Fitting a nanobody to an Mrr domain protein

How do you grip a surface where greasy side chains lie among exposed backbone and charged arginines? Covering hydrocarbon pays, but every polar group stripped of water needs a new partner. Our nanobody meets this problem on a type IV restriction endonuclease Mrr domain-containing protein from Janthinobacterium. All structures and binding outcomes here are computed, not measured.

The target: MLVRCASQLFNAIRMRRLPEHRRRVGQSRAVLRAVRQFEGEGYAARCLAYLRSVDPLVFEEVVLSALEDAGLMVLRNQRYSGDGGIDGKVWLPGQGWYAVQSKRYGGHVNHHHVAAFGEAIRHLGFGAGLFLHTGRSGAAVYTHLTKSKVVLVSGASLVRLVLGRRAGEEGWS

The starting nanobody, our first lead: QVQLQESGGGLVQPGGSLRLSCAASGSISSFEALGWYRQPPGKQREWVATIFGNGFLLYADSVKGRFAISRDNAKNTVYLQMNDLKPEDTAVYYCNAFRNGRLSWGQGTQVTVSS

This is the structural model for those sequences.
């Protein structure tokens, strides 16, 4: 077993993922620039509609890039995992690593997807996770979450993350 | 190392409101995270809410829509507005602050929600 063997494997993995990963990250930044230029009444609704139209894999990178823009340490998933996959993880100061998964919806969030994420993060040894989505988080989904450490980010909270703090805006909450 | 002091706790009826304050001994403007935690009787300390350096807010699902975290950098103070309080919100509430790999905690303030 030689150092060159380990280096060759690392380079092969890196080369296989880098162009596609770099492209999606670049596209995510273009998406963020576009939505951050929205003006006038209804900009939040237009932001959500735009995010729903983005390629699903690019949307995953948008969420991770927005978390980085919030000043958080983000590790993007370098491979799409098998069982119950996560998009990456974010370090929440004072709490540790949260698994991250994001999904686009036009309506209410799919409870099965949230439950599957809750099981996946437990299996992977995460103490908590963020599930970010473009849909609505109805009361029923929160009932299922009482048994897991999944924090939902949707609606105004998702828009606030993606747009960041805007000049002249009222307090966020 | 910043020192943190909570205030505003007390006894309140279900459905009532309280505003907690966390005064810092120095500037809070450069902190990466400022947060509130609580320890219910006989239970482990649990996270409540965090405000991050850029203003992004994150809440535990159990308090979402009822609690609001905010900060006033000029006063070096973090707030937790608690509305529609429930008996399960009874706990000692702690604020904390994180910067440069260092985590500072306050002493805690008791909140009791009882009829």
């Amino acid at each position: 077993m030689l150092v060159r063997c380990a280096s060759q494997l690392f380079n092969a993995i890196r080369m296989r993922r880098l162009p596609e990963h770099r492209r999606r990250v670049g596209q995510s930044r273009a998406v963020l620039r576009a939505v951050r230029q929205f003006e006038g009444e209804g900009y939040a609704a237009r932001c959500l509609a735009y995010l729903r139209s983005v390629d699903p894999l690019v949307f995953e990178e948008v969420v991770l890039s927005a978390l980085e823009d919030a000043g958080l340490m983000v590790l993007r998933n370098q491979r799409y995992s098998g069982d119950g996959g996560i998009d990456g993880k974010v370090w929440l100061p004072g709490q540790g690593w949260y698994a991250v998964q994001s999904k686009r919806y036009g309506g209410h969030v799919n409870h099965h997807h949230v439950a599957a994420f809750g099981e996946a993060i437990r299996h992977l040894g995460f103490g908590a996770g963020l599930f970010l989505h473009t849909g609505r988080s109805g009361a029923a989904v929160y009932t299922h979450l009482t048994k897991s450490k999944v924090v939902l980010v949707s609606g105004a909270s998702l828009v606030r993350l993606v747009l960041g703090r805007r000049a002249g805006e009222e307090g966020w909450s | 190392q910043v020192q943190l002091q909570e205030s505003g706790g007390g006894l309140v009826q279900p459905g009532g409101s309280l505003r907690l304050s966390c005064a810092a001994s120095g500037s809070i403007s450069s902190f990466e995270a400022l947060g509130w935690y609580r320890q219910p009787p006989g239970k482990q300390r649990e996270w409540v809410a965090t405000i991050f350096g850029n203003g992004f807010l994150l809440y535990a699902d159990s308090v979402k829509g009822r609690f609001a975290i905010s900060r006033d950098n000029a006063k070096n103070t973090v707030y937790l507005q608690m509305n529609d309080l429930k008996p399960e919100d009874t706990a000692v509430y702690y604020c904390n602050a994180f910067r440069n790999g260092r985590l500072s905690w306050g002493q805690g303030t008791q909140v009791t929600v009882s009829s």

Numbering is sequential along each chain, not by an antibody scheme, and swaps are always in the binder.

Take Leu58Asp/Tyr59Leu, in CDR2. Leu58 rests on target Leu130 and Val151, while Tyr59 grazes Val151. Is this bad news for binding? Yes, predicted binding suffers badly, and no reliable pose emerges. Putting a charge against hydrocarbon is a plausible cause, though either swap could contribute.

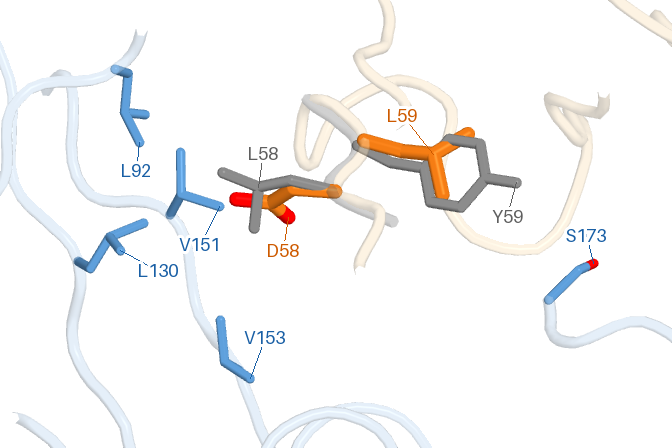
Leu58Asp/Tyr59Leu overlaid on the earlier pose near target Leu130 and Val151, with old side chains gray, new ones orange and target residues blue. Throughout, dashed lines are the polar contacts of just the one model drawn; the text follows the consensus of the predictions, so the two can differ.

In CDR1, Glu32 only brushes target Pro93. Does the Glu32Ile variant bind more tightly than the current lead? Yes, it is predicted to, and we keep it. Ile32 settles on target Gly71 and binder Tyr37 gains a hydrogen bond to the Pro93 backbone, although Leu58 leaves target Val151. Hydrocarbon probably covers this loop more cheaply than a carboxylate can.

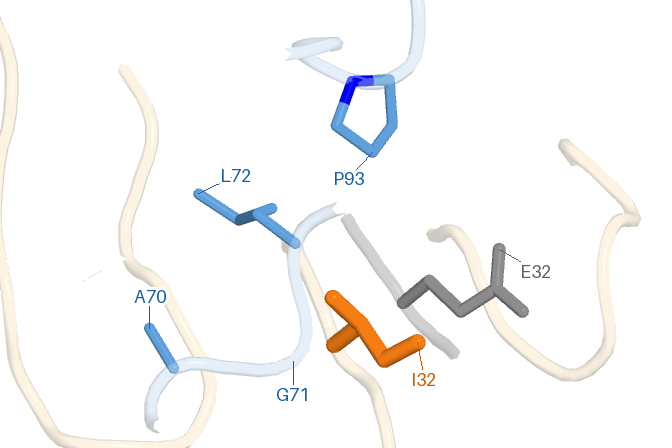
Glu32Ile beside target Gly71 and Pro93.

Asn54, in CDR2, touches target Ala70 and Gly164 and shares a backbone hydrogen bond with Arg165. Is Asn54Glu worse at binding? Yes, far worse in the prediction. Glu54 forms a salt bridge with Arg165 but gives up the old contacts, suggesting that an ion pair cannot replace that close fit.

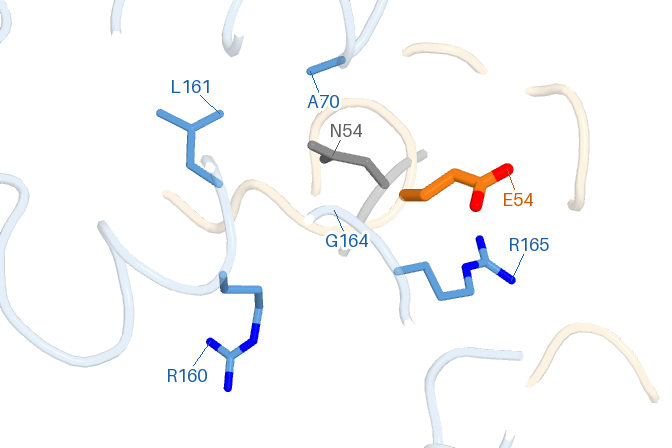
Asn54Glu with target Ala70, Gly164 and Arg165.

Now consider Phe31Ile/Ala33Ser/Leu34Met/Asn54Ile. We have just met Asn54; in CDR1, Ala33 lies against target Pro93, while Phe31 and Leu34 have no steady partner. How does this variant compare? It is modelled to bind more tightly and becomes the current lead. Ile31 and Met34 meet target Trp172, with Ile31 adding a backbone hydrogen bond, while Ser33 hardly reaches Pro93. Ile54 nestles among target Ala70, Leu161 and Gly164, its backbone bonding to Arg160. Added nonpolar contact probably helps, but no single swap can claim the credit.

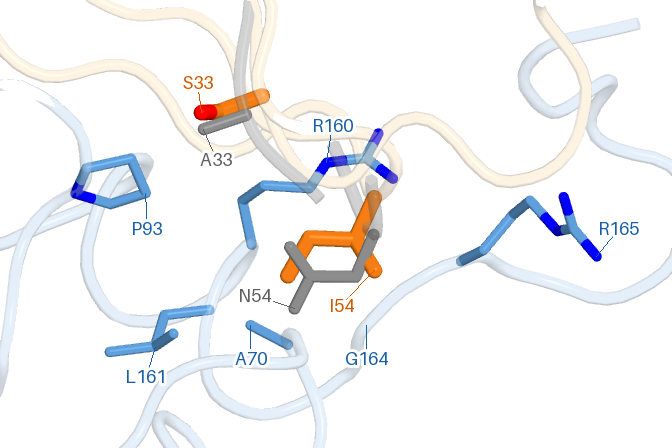
Asn54Ile and Ala33Ser with target Ala70, Pro93, Arg160 and Leu161.

With Ile31 holding target Trp172 and Tyr59 skimming Val151, is Ile31Thr/Tyr59Glu likely to strengthen binding? No, the prediction is about neutral, so the current lead stays. Thr31 still touches Trp172 without the hydrogen bond, and Glu59 remains peripheral. A new contact from binder Ile28 to Trp172 may compensate.

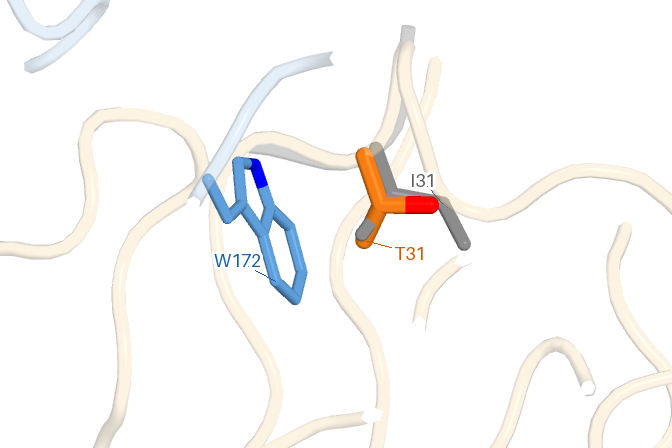
Ile31Thr beside target Trp172.

Over in CDR3, Leu103 covers target Pro93 and Gly94. Does Leu103Trp spell trouble? Yes, predicted binding falls. Tryptophan reaches the same residues, but the pose shifts and framework Tyr37 loses its hold on that target loop. The larger ring may lever the surfaces apart.

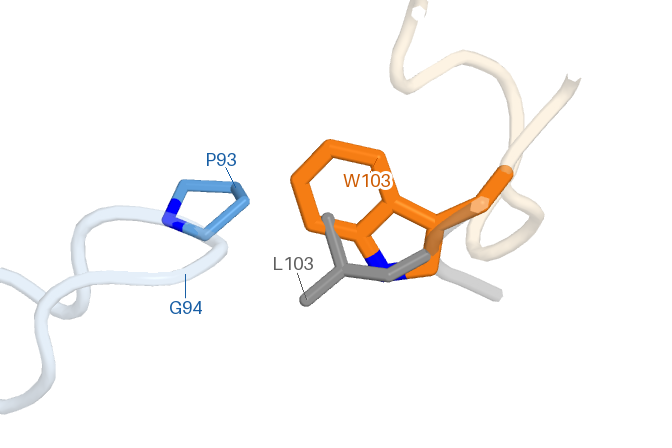
Leu103Trp beside target Pro93 and Gly94.

Ser33 grazes target Pro93, and Phe56 in CDR2 lies on target Val153, Ser157 and Leu161. Does Ser33Leu/Phe56Trp bind more tightly than the current lead? Yes, computed binding improves, and both swaps carry forward. Leu33 presses on Pro93. Trp56 keeps the old partners, adds target Leu67 and Arg160, and hydrogen-bonds to Ser157. An indole offers a broad face and a hydrogen-bond donor, which seems to suit this patch, though Leu33 may share the credit.

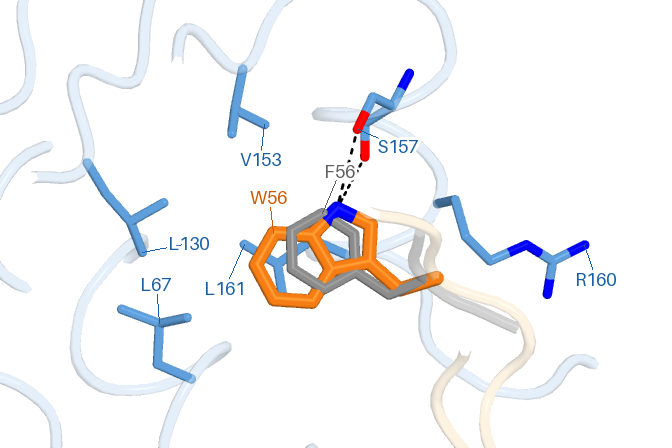
Phe56Trp among target Leu67, Val153, Ser157, Arg160 and Leu161.

Ile31Phe/Gly55Arg changes a partner of target Trp172 and a CDR2 glycine that just reaches target Arg160. Is this variant worse at binding? Yes, it is predicted to be far worse, with no dependable pose. Earlier leads accommodated Phe31, so suspicion leans toward Arg55, which brings bulk and positive charge near another arginine.

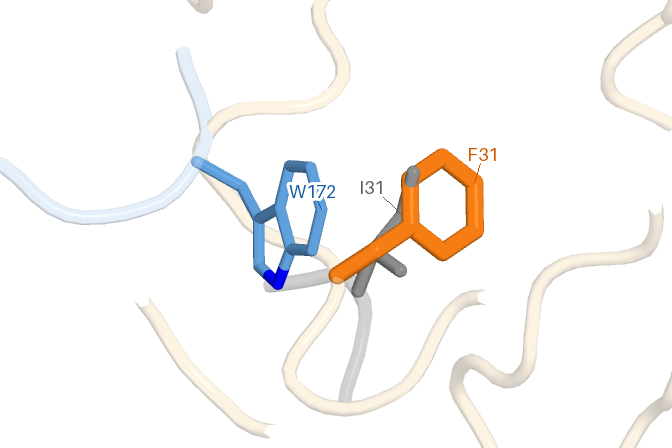
Ile31Phe overlaid on the earlier pose beside target Trp172.

In CDR1, Ile28 brushes target Trp172 and Ser173, while Ile32 sits on Gly71. How does Ile28Phe/Ile32Phe compare with the current lead? It is expected to bind more weakly. Phe28 meets Trp172 and Phe32 spreads across target Ala70, Gly71 and Leu72, but Ile31 loses its hydrogen bond and Tyr37 switches backbone partners. The rings may gain contact at their neighbours' expense.

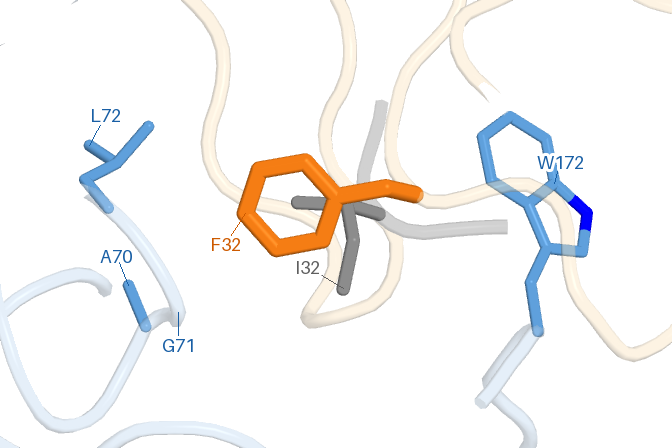
Ile32Phe with target Ala70, Gly71 and Leu72.

Ile28Tyr/Phe52Ile alters that same lightly engaged Ile28 and a CDR2 ring resting on target Leu72. Is it likely to strengthen binding? No, modelled binding weakens. Tyr28 finds no steady partner, Ile52 only skims the surface, and Ile31 again loses its hydrogen bond. Isoleucine may be too small to stand in for the ring.

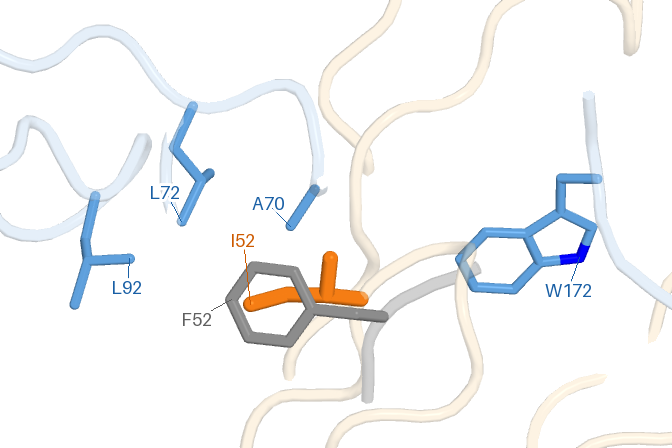
Phe52Ile with target Ala70, Leu72 and Trp172.

In CDR2, Thr50 and Gly55 make only glancing contact, with target Gln95 and Arg160 respectively. Is Thr50Ala/Gly55Asn bad news? Yes, predicted binding drops sharply, leaving no trustworthy pose. Such faint contacts do not explain the loss; perhaps the loop needs a backbone shape that glycine allows.

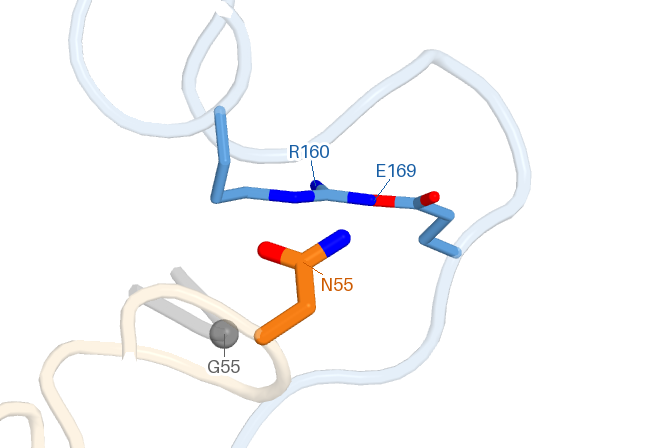
Gly55Asn overlaid on the earlier pose near target Arg160 and Glu169.

Return to Leu33, against target Pro93. Does Leu33Phe bind more tightly? No, about as tightly in the prediction, so leucine stays. The ring keeps Pro93 and adds target Leu72, while Tyr37 moves its hydrogen bond to target Gly94. Apparently there is room for bulk here, but little reward.

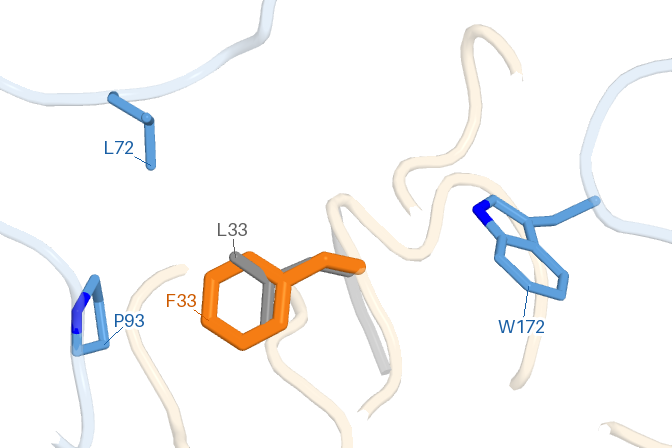
Leu33Phe beside target Leu72 and Pro93.

Consider Leu33Asn/Ile51Val/Phe52Val/Leu103Ala. Both leucines touch target Pro93, Phe52 covers target Leu72, and Ile51 grazes target Trp172. Is this variant worse than the current lead? Yes, computed binding is far worse, and no convincing pose appears. Removing so much nonpolar surface probably undermines the fit, though we cannot divide the blame.

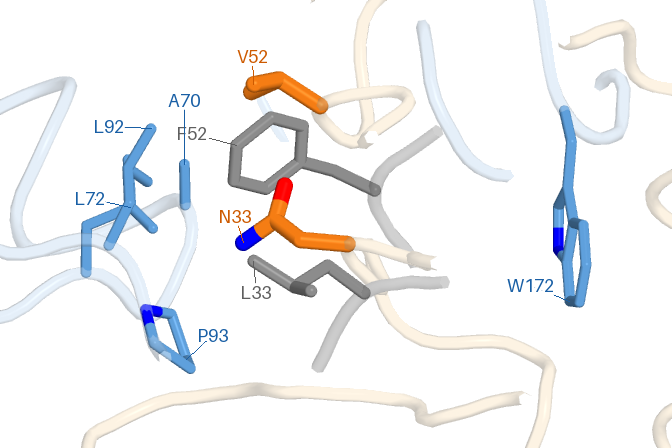
Leu33Asn and Phe52Val with target Leu72, Leu92 and Pro93.

In Ile28Trp/Met34Phe/Gly55Asp/Trp56Phe, the first two positions border target Trp172, Gly55 brushes target Arg160, and Trp56 fills the patch around target Ser157. How does this variant bind? Far more weakly, the model predicts, with no reliable pose. Crowding near Trp172, losing glycine and losing the indole's hydrogen bonding are all candidate causes.

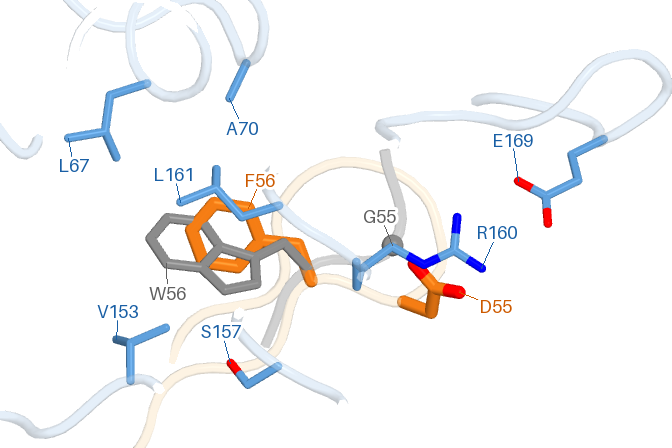
Trp56Phe and Gly55Asp overlaid on the earlier pose near target Ser157, Arg160 and Leu161.

Gly55Glu changes only the glycine beside target Arg160. Is it likely to strengthen binding? No, predicted binding is much weaker, again without a credible pose. This swap alone does the damage, despite the opposite charge nearby. Every variant replacing Gly55 fares badly whatever the charge, which points to tight space or backbone geometry.

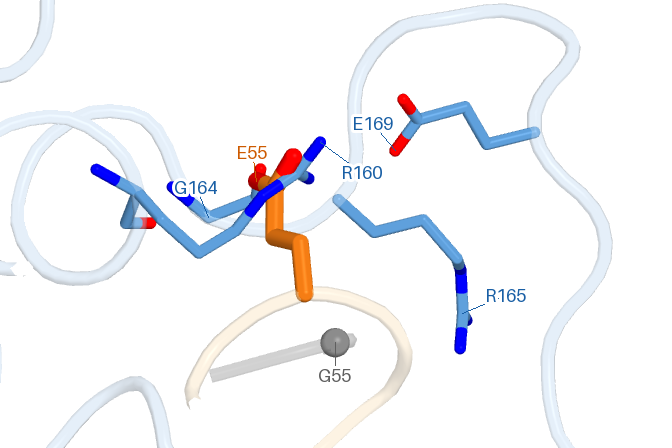
Gly55Glu overlaid on the earlier pose near target Arg160, Arg165 and Glu169.

The best design therefore carries Phe31Ile/Glu32Ile/Ala33Leu/Leu34Met/Asn54Ile/Phe56Trp. It is predicted to bind far better than the start, with a confidently modelled interface.

Its sequence: QVQLQESGGGLVQPGGSLRLSCAASGSISSIILMGWYRQPPGKQREWVATIFGIGWLLYADSVKGRFAISRDNAKNTVYLQMNDLKPEDTAVYYCNAFRNGRLSWGQGTQVTVSS

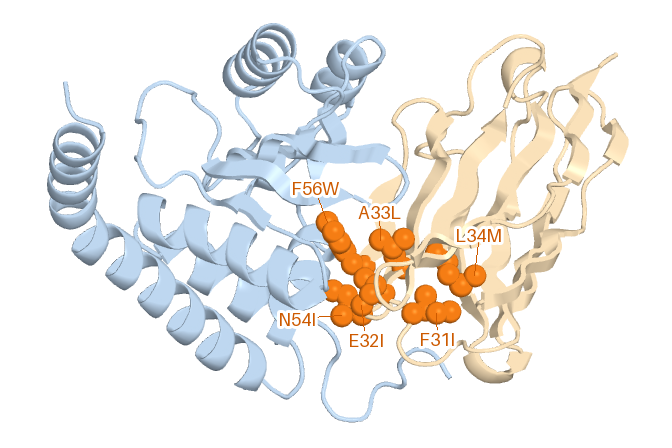
The final complex, with the target pale blue, the binder pale orange and side chains that differ from the start as orange spheres.

So what does this target want? The predictions favor nonpolar side chains of fitting size, supported by hydrogen bonds. In CDR2, that means Trp56 against target Ser157 and its hydrophobic neighbours, Ile54 by target Ala70 and Leu161, Phe52 on target Leu72, Leu58 on target Leu130, and glycine at 55. In CDR1, they favor medium-sized side chains at 31 and 34 around target Trp172, isoleucine at 32, and leucine or phenylalanine at 33. Binder Tyr37, Trp47, Phe98 and Leu103 hold the target stretch from Pro93 to Gln95.

They disfavor replacing Gly55, placing glutamate at 54 or enlarging 103 to tryptophan. Less certainly, because those swaps came in groups, they also argue against an acid at 58, a smaller residue at 52 and aromatic rings at 28 and 32. An added contact is worth little if it disturbs those already in place.